Binder designs against a bacterial PAS domain-containing protein

Target sequence: MKKKSQTLQGPLKCWDIYSMHLAKQATNFNKQIEIETLKIFKNKFNWFLDIEALITNNQFEALVLTNFEQEIQWVNKGFTKMTGYSFKYTIGKTPNFLQGKNTSPTTLNNMRNYLKRGTHFKESIVNYRKNGEMYNCSIEVYPLRDGNNTITHLLALEKEVRF

Starting minibinder sequence: GYKYWGIYYDADGKLKIGYFKTENGKYKHILEEKKKRLEKKLKVVESDKEREELEDEYLETEILLKLAYEMATPEDKEYIVENL

Here is the predicted structure of the unmutated complex.
Amino acid sequence: MKKKSQTLQGPLKCWDIYSMHLAKQATNFNKQIEIETLKIFKNKFNWFLDIEALITNNQFEALVLTNFEQEIQWVNKGFTKMTGYSFKYTIGKTPNFLQGKNTSPTTLNNMRNYLKRGTHFKESIVNYRKNGEMYNCSIEVYPLRDGNNTITHLLALEKEVRF
Amino acid sequence: GYKYWGIYYDADGKLKIGYFKTENGKYKHILEEKKKRLEKKLKVVESDKEREELEDEYLETEILLKLAYEMATPEDKEYIVENL
């Protein structure tokens, strides 16, 4: 844990500190931007999950943040690259627009049951890009709870995997 | 000087929205400055692909600014009107 960037007097712009440490690690830079973005949501909705640890300690290509009704509130650039759908197109939709002919109903039912239980889970699901190309997606979903233990959002960490 | 509205980490490491100074007493509103840069780029962009990418970034920036503004206290909102 770095000591000095978090102990400076008064408000420092998070981006300035991040920029000054923008050296050689493009992956770390992207994760830091994603962490900063998710922390804005965390502050608004009072989540208690350690978002920084979650993003730092896990591998993913795409991030999807939805409300409890699964309407997409934010995605990272990795999602746009993976799916071919723009941020503007994606916001407000539910993820079912990615499904298609070979998406397993059994997998969808499993995911629905995990969501009903409100627990963290991992599944692989067949999705389709904007250009129609099929791909296999590993999805790990974390329910995000506020101080009243109410699920306000769902965060999915996604990675394209071989079939 | 005066305080700038923005996003920062406080002494406890918590993400806050409020007024701040940067190094040497100069500071930036990261998202507001990003929004202004994107507006300028959108005025001159010729490629449909690049326009789509810029529109995406603009929408994302506006979503984050809205969240930040909604967390501002009424006092902070009054200060923003007077100083931004």

All structures and binding effects described here come from computation, and none is an experimental measurement.

1. What happens with glycine in place of Ala11 and asparagine in place of Leu59 in the binder? The design ranks far lower than the starting sequence, which remains the reference, or best design so far. Leu59, in the second helix, rests against the target's Phe87 and Lys88, whereas the polar asparagine only grazes them. The binder shifts, and its Glu52 leaves the target's Ser86. Lost hydrophobic contact is a plausible cause, though glycine may also loosen its loop, which makes no lasting target contact.

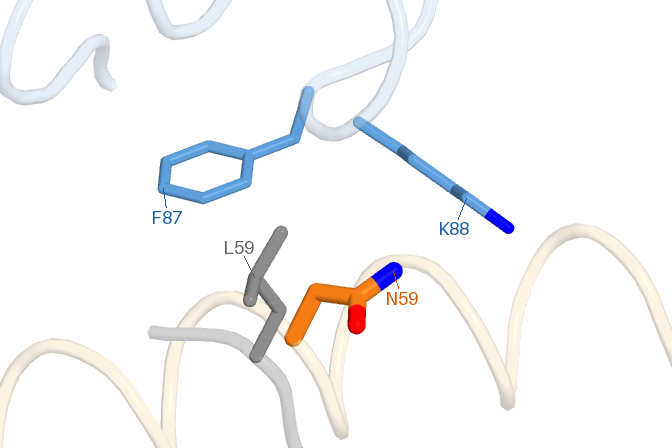
Asparagine (orange, new side chain) in place of Leu59 (gray, old side chain), with the target's Phe87 and Lys88 in blue. Here and below, any dashes link polar atoms that lie close in one sampled model; only those that persist from model to model count as bonds in the text.

2. How does the binder fare with asparagine in place of Asp10 and methionine in place of Glu70? Predicted affinity is much lower, and neither substitution is kept. Glu70, in the second helix, forms a salt bridge with the target's Lys44. Methionine lies against that lysine but cannot pair with its charge, and the binder moves. The missing bridge may explain the drop, although the first-strand substitution at position 10, outside the interface, could contribute.

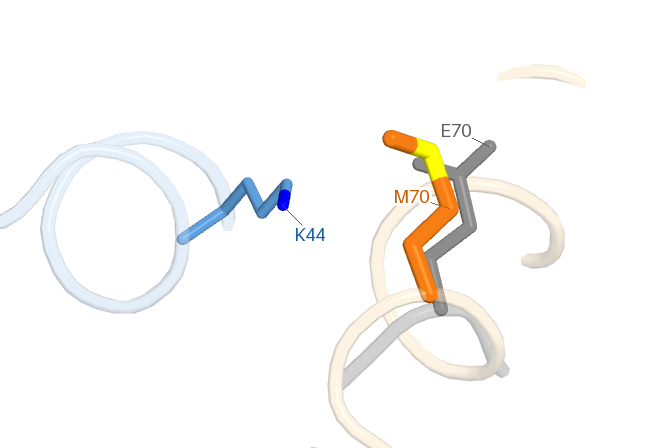
Methionine in place of Glu70, with the target's Lys44.

3. What does leucine in place of the binder's Lys41 do? Predicted affinity is about the same, so the reference stands. Neither side chain at this first-helix position holds a contact with the target. The binder's placement shifts, but the charge here appears to matter little.

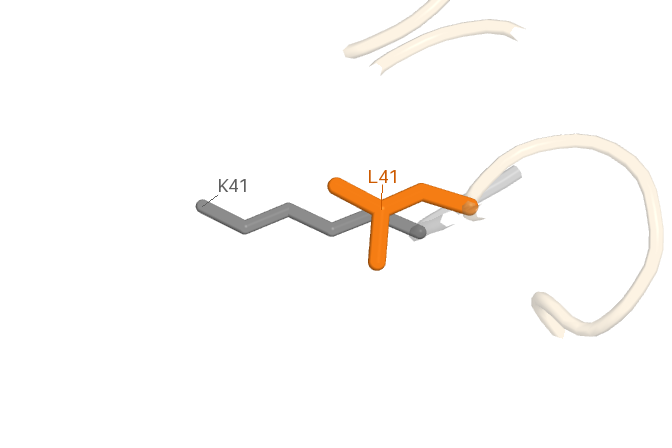
Leucine in place of Lys41, with no target residue near enough to draw.

4. What follows from histidine in place of Lys28 and serine in place of Asp56 in the binder? The modelled interface deteriorates sharply, and the pair is dropped. Asp56, in the second helix, lies against the target's Ser86 and Phe87 and hydrogen-bonds to the backbone of Phe87 and Lys88. Serine retains only the Phe87 packing and the Lys88 bond. Position 28, in the first helix, stays out of contact.

As the binder shifts, its Leu64 loses the target's Phe41. Its Ile17 meets the target's Ile40, its Glu52 hydrogen-bonds to Ser86 and its Glu55 forms a salt bridge with Lys88. These polar and packing gains evidently do not compensate, and neither substitution can be singled out.

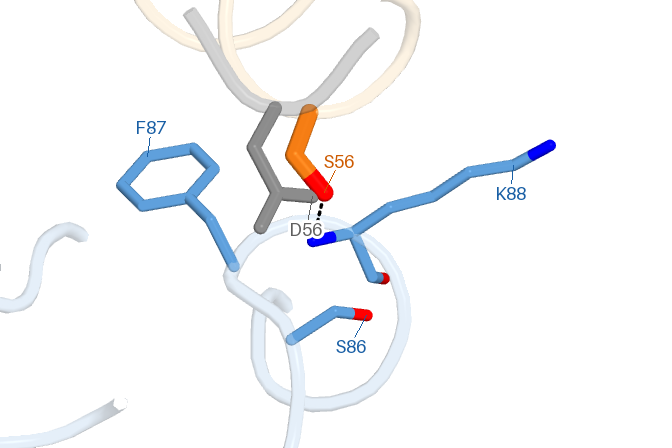
Serine in place of Asp56, with the target's Ser86, Phe87 and Lys88.

5. What about phenylalanine in place of Tyr19 and glutamate in place of Leu64 in the binder? Together they are predicted to weaken binding greatly, and the reference holds. Leu64, in the second helix, nestles against the target's Thr37, Ile40 and Phe41. Glutamate instead hydrogen-bonds to the target's Trp74, with the binder docked differently. Burying a charge against that largely hydrophobic patch would probably be costly. Position 19, in the second strand, has no persistent contact in either form.

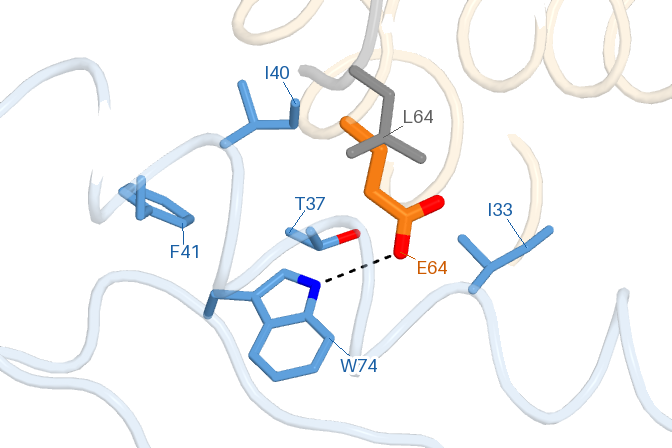
Glutamate in place of Leu64, with the target's Ile33, Thr37, Ile40, Phe41 and Trp74.

6. How does lysine in place of the binder's Glu46 compare? The design ranks about level with the reference and is not adopted. This loop position engages the target with neither charge, which may explain its tolerance. The binder's Ile63 picks up a contact with the target's Ile91, to no evident benefit.

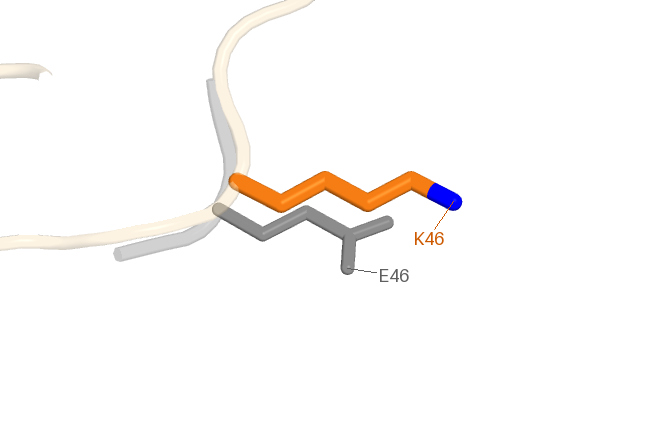
Lysine in place of Glu46, with no target residue within drawing range.

7. What comes of threonine in place of Tyr9 and lysine in place of Glu52 in the binder? Predicted affinity is lower, so both are set aside. Tyr9, in the first strand, leans on the target's Glu36 and hydrogen-bonds to it, while Glu52, in the second helix, touches the target's Ser86. Neither replacement keeps these contacts, and the binder shifts. Threonine is probably too short to reach Glu36, but the two effects cannot be separated.

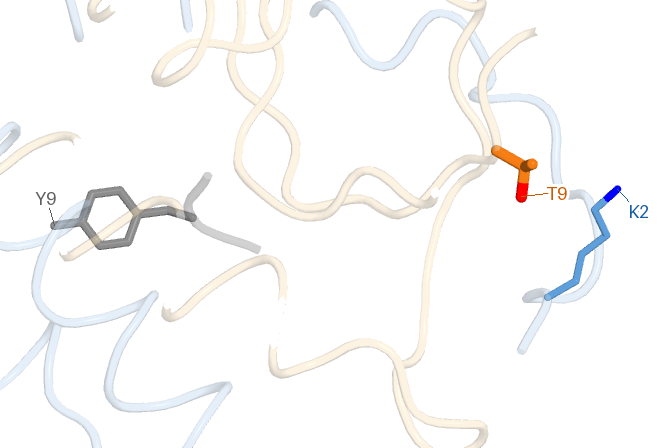
Threonine in place of Tyr9, with the old binder overlaid on the new pose and the target's Lys2 drawn.

8. What happens with leucine in place of Lys28 and threonine in place of Asp56 in the binder? The modelled interface improves, and this design becomes the reference. Threonine stays against the target's Phe87 but gives up aspartate's backbone hydrogen bonds and its contact with Ser86. The binder shifts so that its Tyr27 meets the target's Ile40, while its Glu52 leaves Ser86. Leu28 itself makes no lasting contact.

The aspartate's hydrogen bonds are therefore dispensable in this setting. Threonine's methyl group, which serine lacks, may suit the aromatic ring, or leucine may settle the first helix. Both designs that alter position 56 also alter position 28, so the credit cannot be assigned.

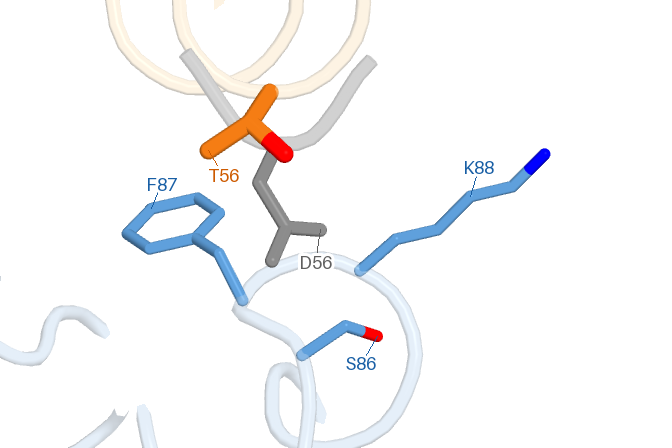
Threonine in place of Asp56, with the target's Ser86, Phe87 and Lys88.

9. How does the binder do with arginine in place of Ile7 and valine in place of Ile63? It ranks lower than the new reference, which is retained. Ile63, in the second helix, presses on the target's Phe87, whereas the shorter valine merely brushes Phe41, Gln73 and Phe87. Ile7 touched the target's Ile40 at the start but no longer does, and arginine finds no partner. Looser packing may be responsible, as may a new charge in the first strand.

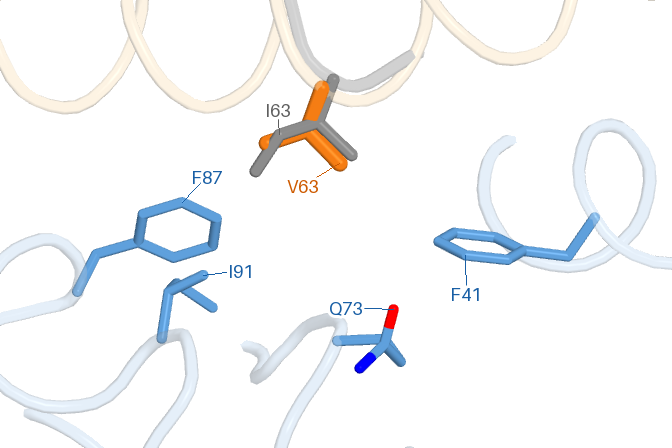
Valine in place of Ile63, with the target's Phe41, Gln73, Phe87 and Ile91.

10. What is the effect of methionine in place of Leu67 and aspartate in place of Leu84 in the binder? The pair is predicted to weaken binding and is not kept. Leu67, in the second helix, fits against the target's Ile40, Phe41 and Lys44. Methionine loses Ile40, and the binder's Glu70 stops packing against Lys44. A branched side chain may fill this site better, though a contribution from position 84, at the chain's end and off the interface, cannot be excluded.

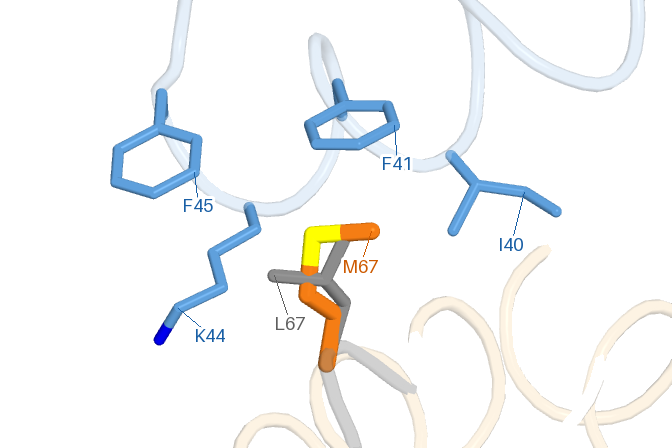
Methionine in place of Leu67, with the target's Ile40, Phe41, Lys44 and Phe45.

11. What does alanine in place of the binder's Gly6 do? Predicted affinity is higher, and the alanine is carried forward into a new reference. Neither residue at this first-strand position contacts the target, but the binder's Tyr27 now also rests against the target's Glu36. The benefit is presumably indirect: alanine restricts the backbone more than glycine does and may steady the fold that presents Tyr27.

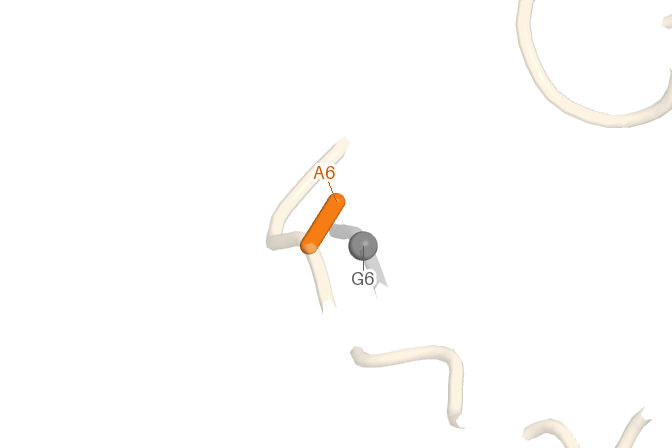
Alanine in place of Gly6, with no target residue close enough to show.

12. What about lysine in place of the binder's Glu60? The modelled interface deteriorates markedly, leaving the reference unchanged. Glu60, in the second helix, hydrogen-bonds to the target's Trp74 and lies against both Trp74 and Phe87. Lysine holds none of these contacts, and the binder shifts. A carboxylate can accept a hydrogen bond from tryptophan's ring NH and a charged lysine cannot, which likely accounts for much of this isolated substitution's cost.

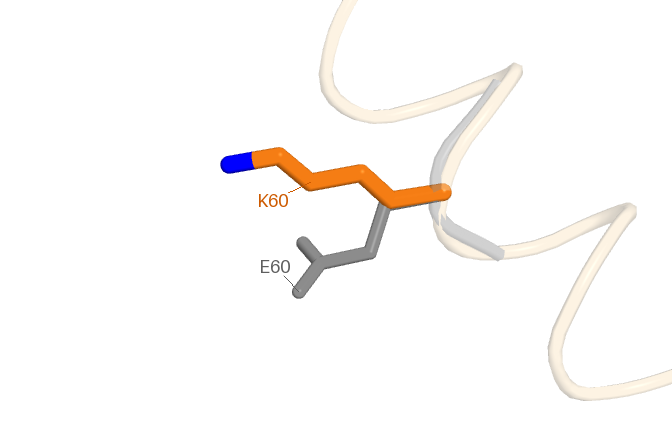
Lysine in place of Glu60, with the old binder overlaid on the new pose and no target residue near enough to draw.

13. How does aspartate in place of the binder's Glu53 compare? Predicted affinity is essentially unchanged, and glutamate stays. Both acids lack a lasting target contact at this second-helix position. The binder moves and its Ile63 reaches the target's Ile91, which, as in design 6, brings no clear advantage.

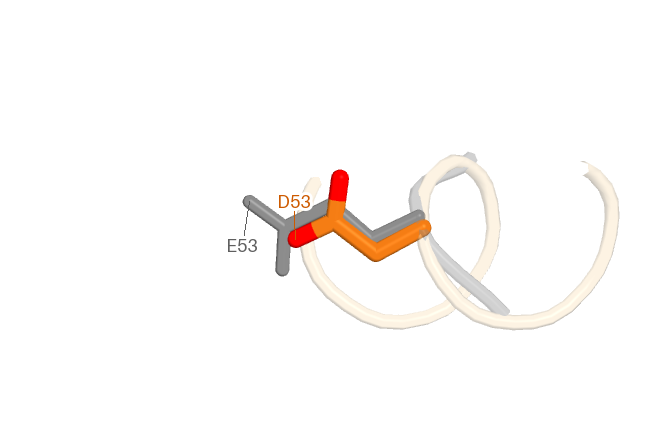
Aspartate in place of Glu53, with no target residue within drawing range.

14. What follows from phenylalanine in place of the binder's Tyr19 on its own? The design ranks about the same, and the reference stands. Neither ring settles against the target, so the hydroxyl seems expendable. Although the reference has changed since design 5, this points to glutamate at position 64 as the main cause of that large drop.

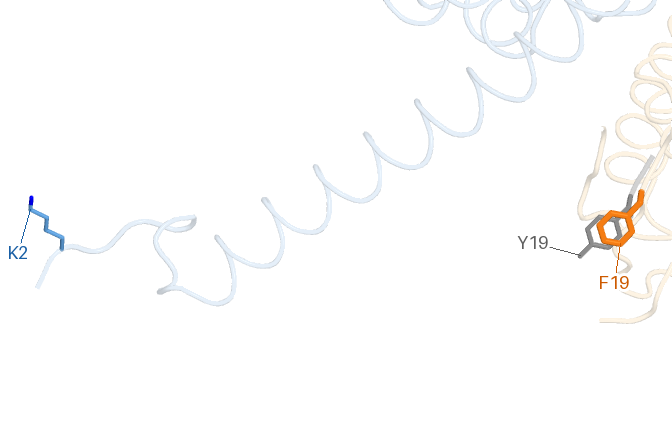
Phenylalanine in place of Tyr19, with the target's Lys2.

15. What comes of valine in place of Lys26 and methionine in place of Leu84 in the binder? They are predicted to weaken binding substantially, and both are discarded. In the current reference, Lys26 in the first helix forms a salt bridge with the target's Glu36. Short, uncharged valine makes no contact, the binder shifts, and its Tyr27 no longer packs against Glu36. That loss is the likelier cause, but position 84, though off the interface, has now changed in two lower-ranking designs and is untested alone.

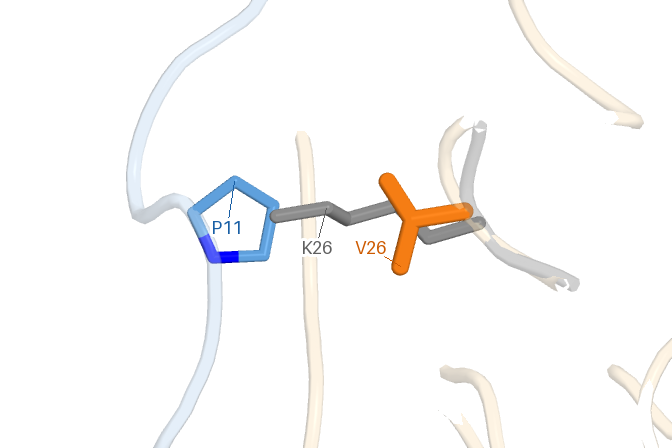
Valine in place of Lys26, with the old binder overlaid on the new pose and the target's Pro11 drawn.

16. How does the binder fare with lysine in place of Glu82? The modelled interface is neither better nor worse to any clear degree, so the reference is kept. This third-strand position holds no target contact with either charge, which probably explains why the reversal is tolerated.

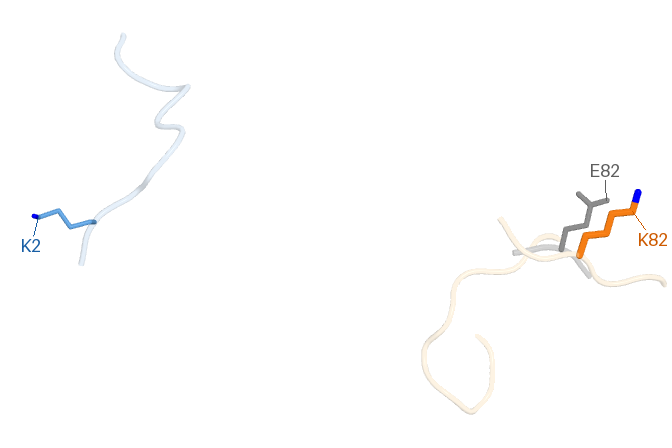
Lysine in place of Glu82, with the target's Lys2.

The best overall is design 11, which carries alanine in place of Gly6, leucine in place of Lys28 and threonine in place of Asp56. It ranks far higher than the start, and its interface is predicted with confidence.

Final sequence: GYKYWAIYYDADGKLKIGYFKTENGKYLHILEEKKKRLEKKLKVVESDKEREELETEYLETEILLKLAYEMATPEDKEYIVENL

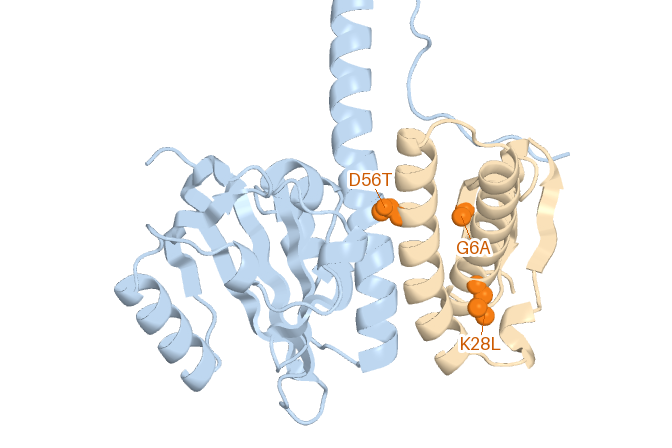
The whole final complex, with the target pale blue, the binder pale orange and side chains that differ from the start as orange spheres.

The predictions favor a binder whose second helix lays hydrophobic side chains across two target patches. Leu59 and Ile63, alongside Thr56, cover the target's Phe87. Leu64 and Leu67 cover the target's Ile40 and Phe41, with Met71 next to Asn43 and Lys44. Designs with a polar residue at 59, a charge at 64, a shorter side chain at 63 or methionine at 67 rank lower, though each includes another substitution.

Around these patches, the predictions favor matched polar partners. The best-supported is the binder's Glu60 against the target's Trp74, where lysine should be avoided. The binder's Glu57 and Glu70 pair with the target's Lys77 and Lys44. From the first helix, Lys26 and Tyr27 engage the target's Glu36, while Glu23 meets Lys39 and Asn43. Glu57, Glu23, Tyr27 and Met71 are never varied, so their value is inferred from contacts alone.

Away from the interface, the predictions favor alanine over glycine at binder position 6 and retain leucine at 28, while the substitutions tried at 19, 41, 46, 53 and 82 make little difference.